Interviewer: The starting design is a nanobody against RelE, an addiction module toxin from Eubacteriales.

The target sequence is MRYEVKLTPQAFGQIEETVQYISKILLEPEIARKWADTLQSEIQKLDSMPSRYPLTEEEPWHTKGIRRMPVKNFLVYYLVDEEKKTVWVTAVIYGRRDQISALRDMPPDNNER

The starting nanobody is QVQLQESGGGLVQAGGSLRLSCAASGNISRISIMGWYRQAPGKEREFVAAITKGGITSYADSVKGRFTISRDNAKNTVYLQMNSLKPEDTAVYYCASAFGLYWGQGTQVTVSS

In silico complex, binder last:
């Protein structure tokens, strides 16, 4: 059965901040655009079988039914409203593993990735 | 380059309706999400609504239930149907794409009490 997928304004803002950071701070606007395209495509796939990804392990999100989908080095948090057949994407947050990798690859005089 | 052109602004009485349009041109293959922001005199620009090519939507809490964003992908045009308008909706409305990488010039919406 097909679900309607929506973004909360907080999730939208987190994506926007990431796009602006990659584009304006890292000076990689094409990477930002490609990342956003990939993210949107993966989020759109939540319109079918949205419960295929596991619940977030941490409280209070586990008890609230918040699920977690990895996309590149980001985690997409979402809630399935079965009554309204709606998937709410509530947050898009940078993953810990990619943060460690970014630190490892950052030379002292060049922080661009 | 991407060019965004807004239209449909104007003066309307409180409780009335307006429909804004934003047509995209140029390198339109780079446009995966389009949306609206607004800026009232003396205030910061704020997010209003956005829609992806796939139909994923996001709405600011202040407009949810009153405004509807829609998209015609064949025309690369996004529409904002604004119902139940209030004086506090008075602002310049800006079309934006790619999470704020591209902006239109704005269209004035004035809601009289």
């Amino acid at each position: 059965m097909r679900y309607e997928v929506k973004l909360t304004p907080q999730a939208f803002g987190q994506i926007e901040e990431t796009v602006q950071y990659i584009s304006k701070i890292l000076l990689e606007p094409e990477i930002a655009r490609k990342w956003a395209d990939t993210l949107q495509s993966e989020i759109q796939k939540l319109d079918s079988m949205p419960s295929r990804y596991p619940l977030t392990e941490e409280e209070p999100w586990h008890t609230k039914g918040i699920r977690r989908m990895p996309v590149k080095n980001f985690l997409v948090y979402y809630l399935v409203d079965e009554e309204k057949k709606t998937v709410w994407v509530t947050a898009v947050i940078y993953g810990r593993r990619d943060q460690i990798s970014a630190l490892r690859d950052m030379p002292p005089d060049n922080n661009e990735r | 380059q991407v060019q965004l052109q807004e239209s449909g602004g104007g003066l309307v009485q409180a409780g009335g309706s307006l429909r804004l349009s934003c047509a995209a041109s140029g390198n339109i293959s780079r446009i995966s999400i389009m949306g609206w922001y607004r800026q009232a005199p003396g205030k910061e620009r704020e997010f209003v609504a956005a829609i992806t090519k796939g139909g994923i939507t996001s709405y600011a809490d202040s407009v949810k239930g009153r405004f509807t964003i829609s998209r015609d992908n064949a025309k690369n045009t996004v529409y904002l149907q604004m119902n139940s308008l209030k004086p506090e909706d008075t602002a310049v409305y800006y079309c934006a794409s790619a999470f704020g990488l591209y902006w239109g010039q704005g269209t004035q919406v004035t809601v009289s009490s």

How does it sit?

Designer: Every structure and binding outcome here is a computed prediction, with no assay behind it. Numbering runs sequentially along each chain, without an antibody scheme. The nanobody's CDR2 lies along the target strand from V5 to L7. Its I33, F47, A50, S58 and F99 gather around target F12, on a helix, while CDR1 reaches the helical residues E30, R33, D37 and Q40 of the target.

Interviewer: Take R30M+G55S+L101T. Binder R30 forms a salt bridge with target E30 and lies against the like-charged R33, G55 grazes target Q44, and L101 rests on target V19. How would the mutations change the interaction?

Designer: They would weaken it, by prediction, so the start remains the parent, the design to beat. M30 rests on target P29, S55 finds no stable partner, and T101 only brushes target Q20 and K24. A salt bridge and a hydrophobic contact go together, so neither can be singled out.

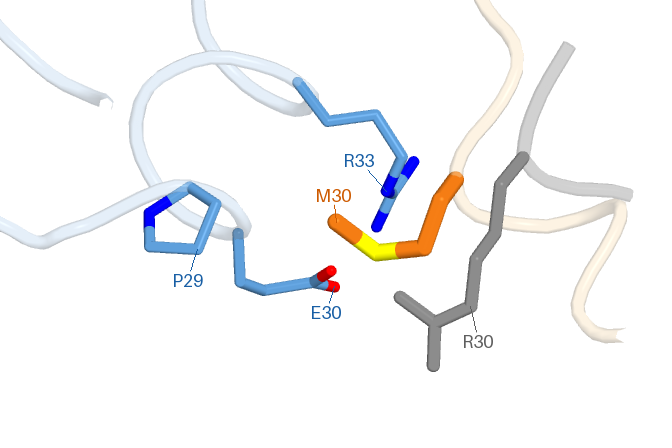
R30M beside target P29, E30 and R33, with the old side chain gray, the new one orange and target residues blue. Here and below, any dashes link polar atoms that lie close in one sampled model; the text counts only contacts that most of the models share.

Interviewer: R30F+T52V+L101H changes R30 and L101 too, along with T52, which leans on target Q40. Keep it or drop it?

Designer: Drop it; predicted binding suffers badly. The variant has no reliable placement on the target, so there are no contacts to explain why.

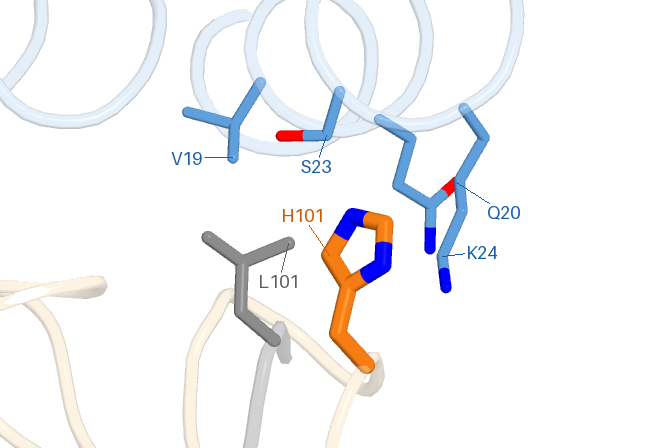
L101H with target V19, Q20, S23 and K24.

Interviewer: In S32T+G54N, S32 starts out hydrogen-bonded to target D37 and Q40, and G54 skims target Q44. How does it stack up against the parent?

Designer: Far behind in predicted binding, again without a trustworthy pose. Both mutations add bulk near the same target helix, which this parent may not accommodate.

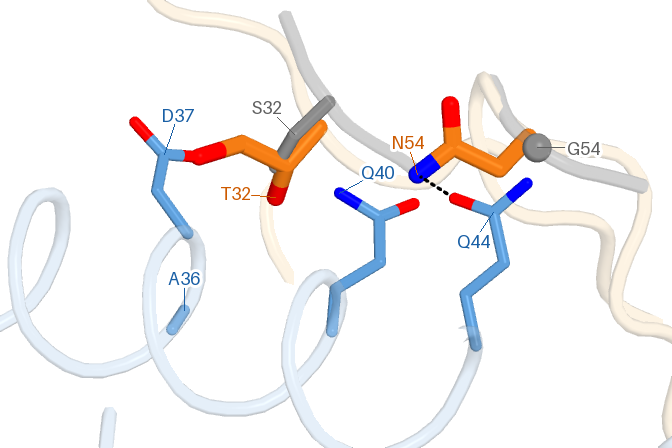
S32T and G54N with target A36, D37, Q40 and Q44.

Interviewer: Consider I33M+T52S+I56F. I33 touches target F12, T52 meets Q40, and I56 nestles among target V5, K6, L7, I43 and Q44. Is this a poorer binder?

Designer: Yes, predicted to be much poorer. M33 keeps target F12 and adds a backbone hydrogen bond to Q40, S52 bonds to target Q44, and F56 trades target K6 for Q40. A rigid ring may fit between strand and helix less well than isoleucine, though the contacts give no clear cause.

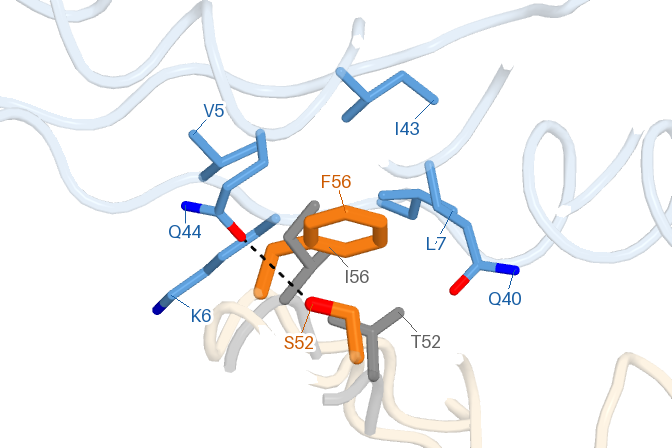
I56F and T52S with target V5, K6, L7, Q40, I43 and Q44.

Interviewer: With T52I+F99Y+G100N, T52 starts on target Q40 and G100 is just within reach of Q20. F99 covers target F12, I15, E16, V19 and A36, its backbone bonding to Q20. What happens to predicted affinity?

Designer: It falls sharply. I52 stays on target Q40, Y99 adds a hydrogen bond there, and N100 bonds to target E16. Meanwhile binder Y37 stops packing against E16, and L101 leaves target V19. The new bonds may come at the cost of fit.

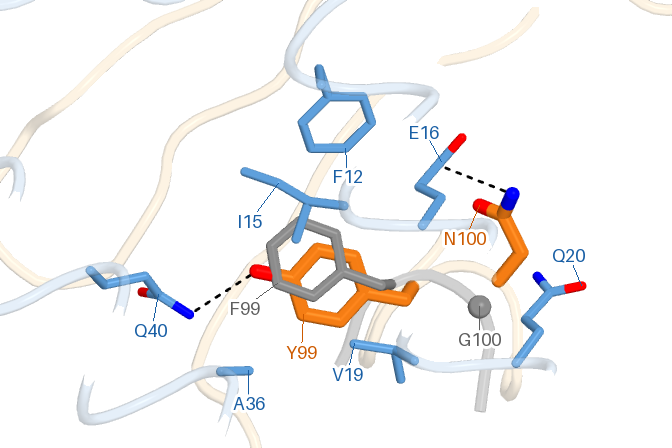
F99Y and G100N with target F12, I15, E16, V19, Q20, A36 and Q40.

Interviewer: T52L+S58A+F99Y revisits T52 and F99. S58 hydrogen-bonds to the backbone of target L7 and sits against L7 and F12. Is it going to bind worse?

Designer: No, it is predicted to bind better, and becomes the parent. L52 reaches target L7 as well as Q40, and A58 keeps the packing without the hydrogen bond. Y99 shifts to target V19 and R33, and L101 meets target K24. More nonpolar surface against L7 is a plausible reason, though no mutation is isolated.

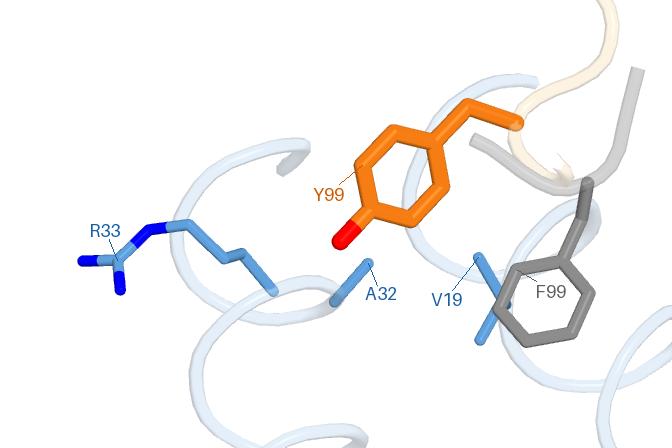
F99Y with target V19, A32 and R33, the earlier binder overlaid on the variant's pose.

Interviewer: In this parent, A98's backbone bonds to target Q20 and L101 lies on target K24. How would A98N+L101T change the interaction?

Designer: It would strengthen it, as modelled, so both mutations carry forward. N98 only brushes target V19 and R33, and T101 target V19 and Q20. However, Y99 now packs and hydrogen-bonds at target Q40 and covers F12 again, and binder Y37 also reaches F12. S32 loses its bond to target D37, and L52 leaves L7. The benefit may be indirect, through a reseated CDR3.

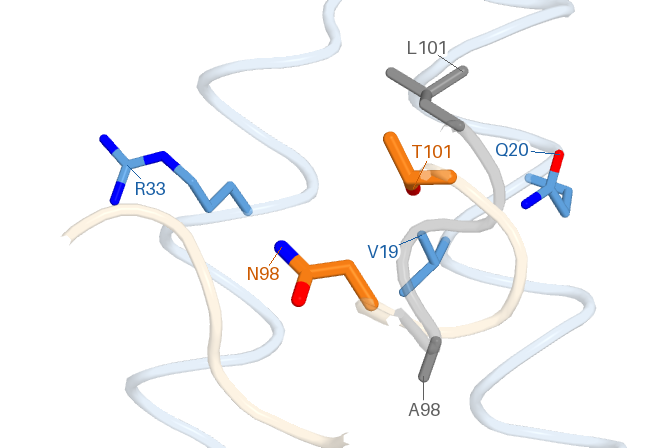
L101T and A98N with target V19, Q20 and R33, the earlier binder overlaid on the variant's pose.

Interviewer: R30G+T57W replaces the arginine paired with target E30 and the threonine whose backbone bonds to that of target L7. Keep or drop?

Designer: Drop it; computed binding suffers greatly. G30 hardly reaches target R33. W57 preserves the backbone bond, but I56 loses target K6 and Y37 loses F12. The large ring may disturb how CDR2 lies along the strand.

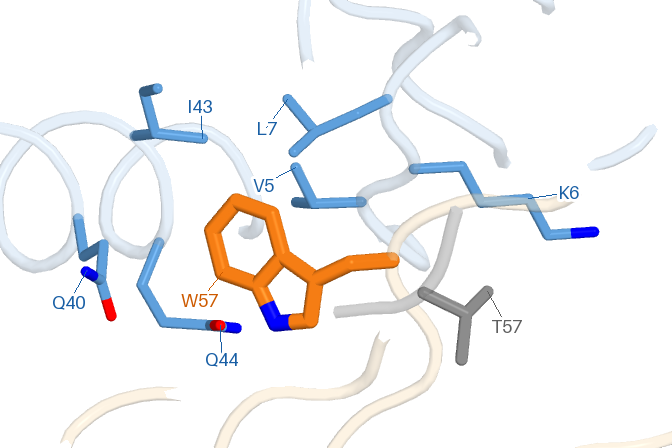
T57W with target V5, K6, L7, Q40, I43 and Q44.

Interviewer: What about I28V+S32T? I28 has no lasting contact, and S32 now only skims target D37 and Q40. How does it compare?

Designer: Roughly level in the prediction, so the parent stays. V28 remains off the interface, and T32 makes a backbone hydrogen bond to target Q40. Threonine seems tolerated here, without a clear gain.

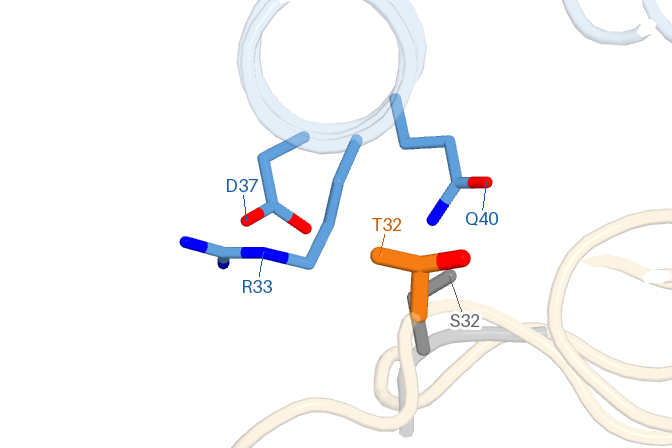
S32T with target R33, D37 and Q40.

Interviewer: R30L+T57I+G100L puts hydrophobic residues where R30 pairs with target E30, T57 with L7, and G100 grazes Q20. Is it a poorer binder?

Designer: Yes, poorer by prediction. L30 scarcely meets target R33, I57 retains the backbone bond, and L100 settles on target E16. Y99 stops packing on target Q40. Leucine against a charged glutamate may be a poor exchange for that.

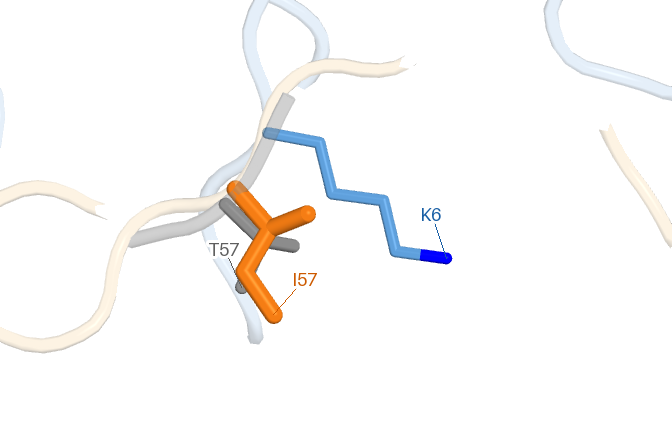
T57I beside target K6.

Interviewer: R30S+G54N changes the partner of target E30 and the glycine near target Q44. Describe the predicted affinity.

Designer: It falls. S30 gives up the salt bridge, while N54 packs and hydrogen-bonds at target Q44. Y37 comes off target F12, and Y99 no longer packs on Q40. The new contact at the edge may shift the binder at the center.

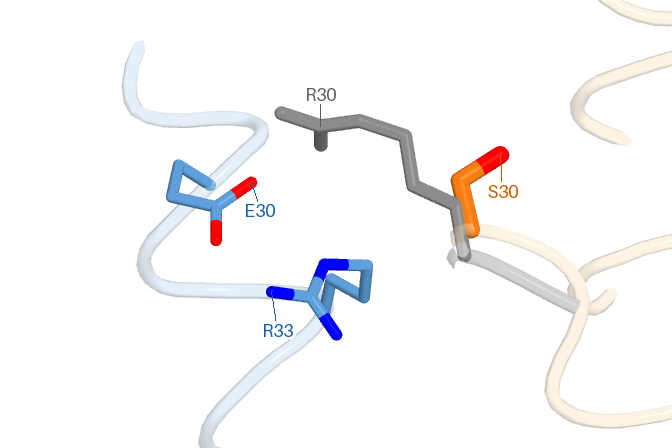
R30S with target E30 and R33.

Interviewer: R30S+Y99R+G100V alters R30 and G100 again, plus Y99, which spans target F12, I15, E16, V19, A36 and Q40 and bonds to Q20 and Q40. Will it bind worse?

Designer: Yes, far worse in the model. S30 hardly touches the target, V100 rests on target Q20, and R99 forms a salt bridge with target E16 but abandons the rest of the patch. L52 gains target L7 and F12, yet losing the ring's broad hydrophobic cover probably matters more.

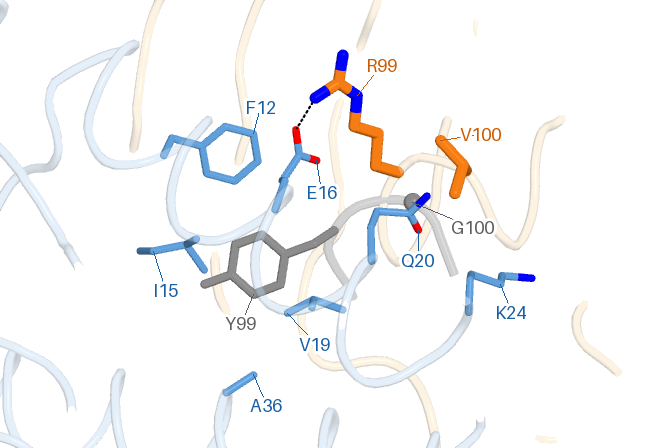
Y99R and G100V with target F12, I15, E16, V19, Q20, K24 and A36.

Interviewer: I56 lies against target V5, K6, L7, I43 and Q44, and A58 against target L7 and F12. How would I56K+A58K change things?

Designer: It would greatly weaken predicted binding, and no dependable pose emerges. I infer that long, charged side chains are ill suited to this largely nonpolar patch, particularly beside the target's own K6.

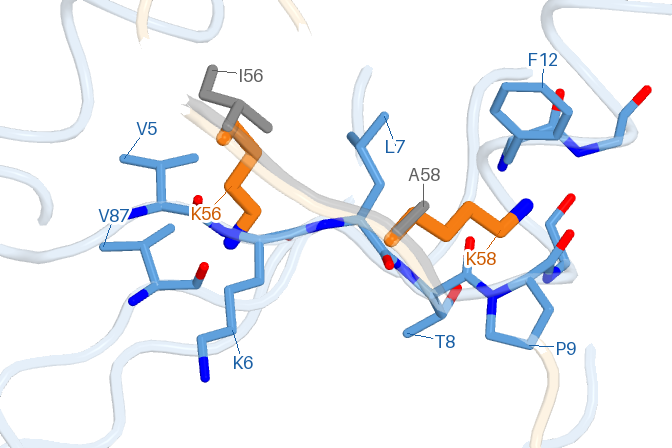
I56K and A58K, overlaid on the parent's pose, with target V5 through Q10, F12, G13 and V87.

Interviewer: R30G+G54L+A58S changes the residues facing target E30, Q44, and the L7 and F12 pair, respectively. Keep or drop?

Designer: Drop it; predicted binding suffers. G30 loses the salt bridge, L54 lies on target Q40 and Q44 with a backbone bond to Q40, and S58 bonds to the backbone of target L7 and T8. Y99 loses its hold on Q40, and Y37 leaves target F12. Leucine may be competing with the tyrosine for Q40.

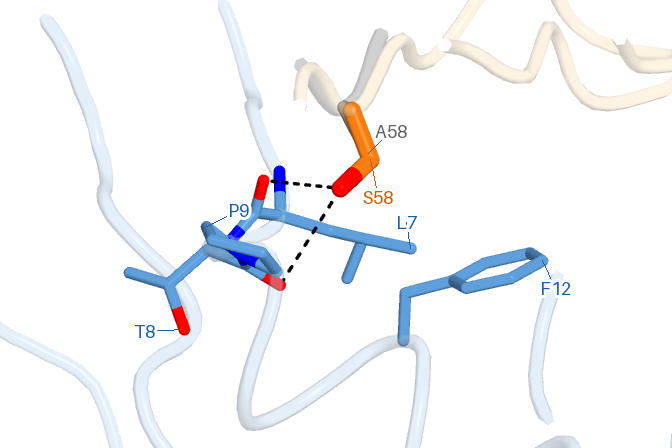
A58S with target L7, T8, P9 and F12.

Interviewer: R30S+S32T replaces the arginine on target E30 and the serine skimming target D37 and Q40. Where does it stand?

Designer: Roughly level in predicted binding, and the parent is unchanged. S30 only brushes target R33, T32 rests on target D37 with a backbone bond to Q40, and binder K53 gains a salt bridge to D37. The E30 bridge looks replaceable.

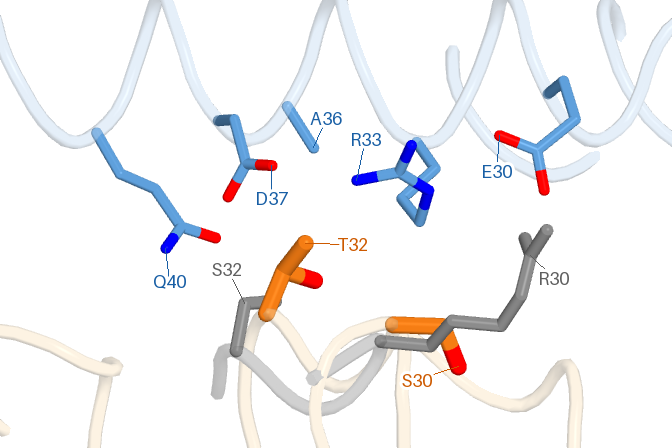
S32T and R30S with target E30, R33, A36, D37 and Q40.

Interviewer: In R30M+Y59M, R30 starts against target E30 and R33, and Y59 lightly touches target L7 and P9. Is it a poorer binder?

Designer: No, it is predicted to be equivalent, so the parent stays. M30 packs on target R33, M59 remains peripheral, and Y37 leaves target F12. Removing the repulsion from R33 may offset the lost salt bridge. Evidently neither that bridge nor Y37's contact with F12 alone explains the earlier setbacks.

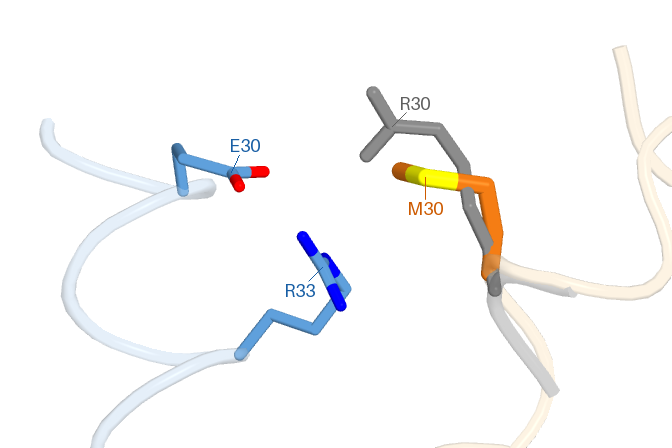
R30M with target E30 and R33.

Interviewer: G55D+T57M+G100D changes the glycines near target Q44 and Q20, and the threonine bonded to target L7. What does predicted affinity do?

Designer: It falls. D55 grazes target V5, M57 keeps the backbone bond, and D100 gains a hydrogen bond to target Q20 and a salt bridge to K24. But Y99 loses its backbone bond to Q20 and its packing on target Q40. The aspartate may unsettle its neighbor.

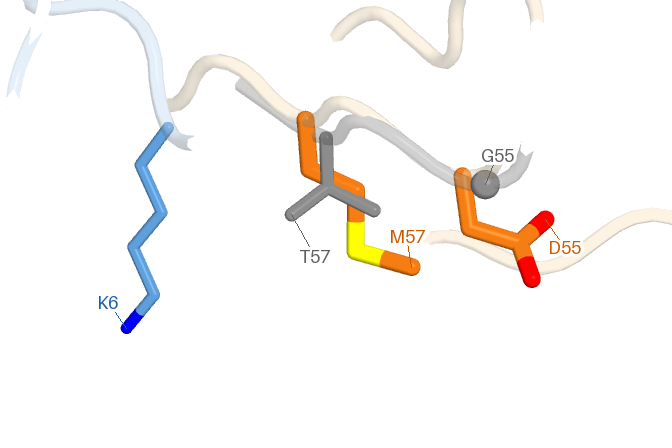
T57M and G55D beside target K6.

Interviewer: In S32T+I33S+G54N, S32 starts loosely near target D37 and Q40, I33 on target F12, and G54 near Q44. Is it going to bind worse?

Designer: No, it is predicted to bind better, and becomes the parent. T32 packs on target A36 with a backbone bond to Q40, N54 bonds to Q40's backbone, and S33 makes no stable contact. F47 gains target P9 and L52 regains L7, while I56 loses target I43, Y37 loses F12, and Y99 stops packing on Q40. S32T+G54N fares badly on the starting design, so perhaps the smaller S33 makes room, though the parent differs too.

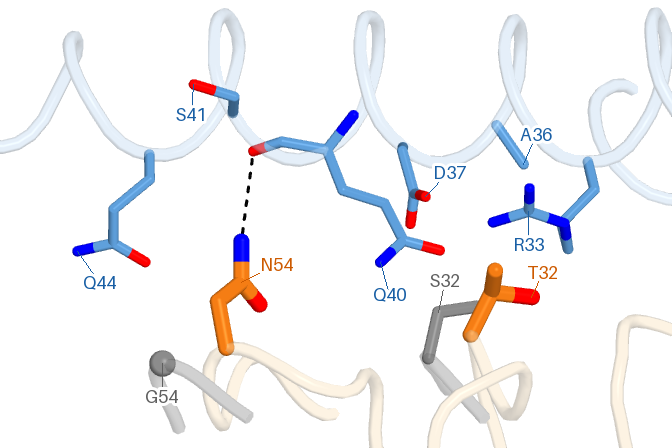
S32T and G54N with target R33, A36, D37, Q40, S41 and Q44.

Interviewer: Which design is best overall?

Designer: That one, S32T+I33S+T52L+G54N+S58A+A98N+F99Y+L101T relative to the start. Its predicted binding is far better than the start's, and its modelled interface is confident.

Its sequence is QVQLQESGGGLVQAGGSLRLSCAASGNISRITSMGWYRQAPGKEREFVAAILKNGITAYADSVKGRFTISRDNAKNTVYLQMNSLKPEDTAVYYCASNYGTYWGQGTQVTVSS

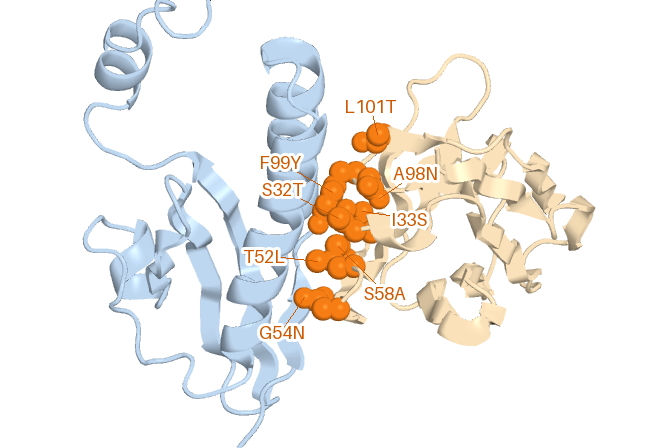
The whole final complex, with the target pale blue, the binder pale orange and side chains that differ from the start as orange spheres.

Interviewer: What does this target want from a binder?

Designer: The predictions favor nonpolar cover for target L7 and F12, supplied by binder F47, A50, L52 and a small A58, with I56 and the backbone of T57 along the strand. They favor an aromatic at 99 across target F12, I15, E16 and V19, with tyrosine also bonding to Q40. Polar partners complete the site: binder Y37 for target E16, K53 for D37, and T32 and N54 for Q40, alongside a small residue at 33. Position 30 appears more forgiving.

They disfavor lysines at 56 and 58, arginine at 99, large rings at 56 or 57, and replacing the glycine at 100, although each of these comes bundled with other mutations. An added hydrogen bond or salt bridge is no assurance of better predicted binding when the surrounding packing gives way.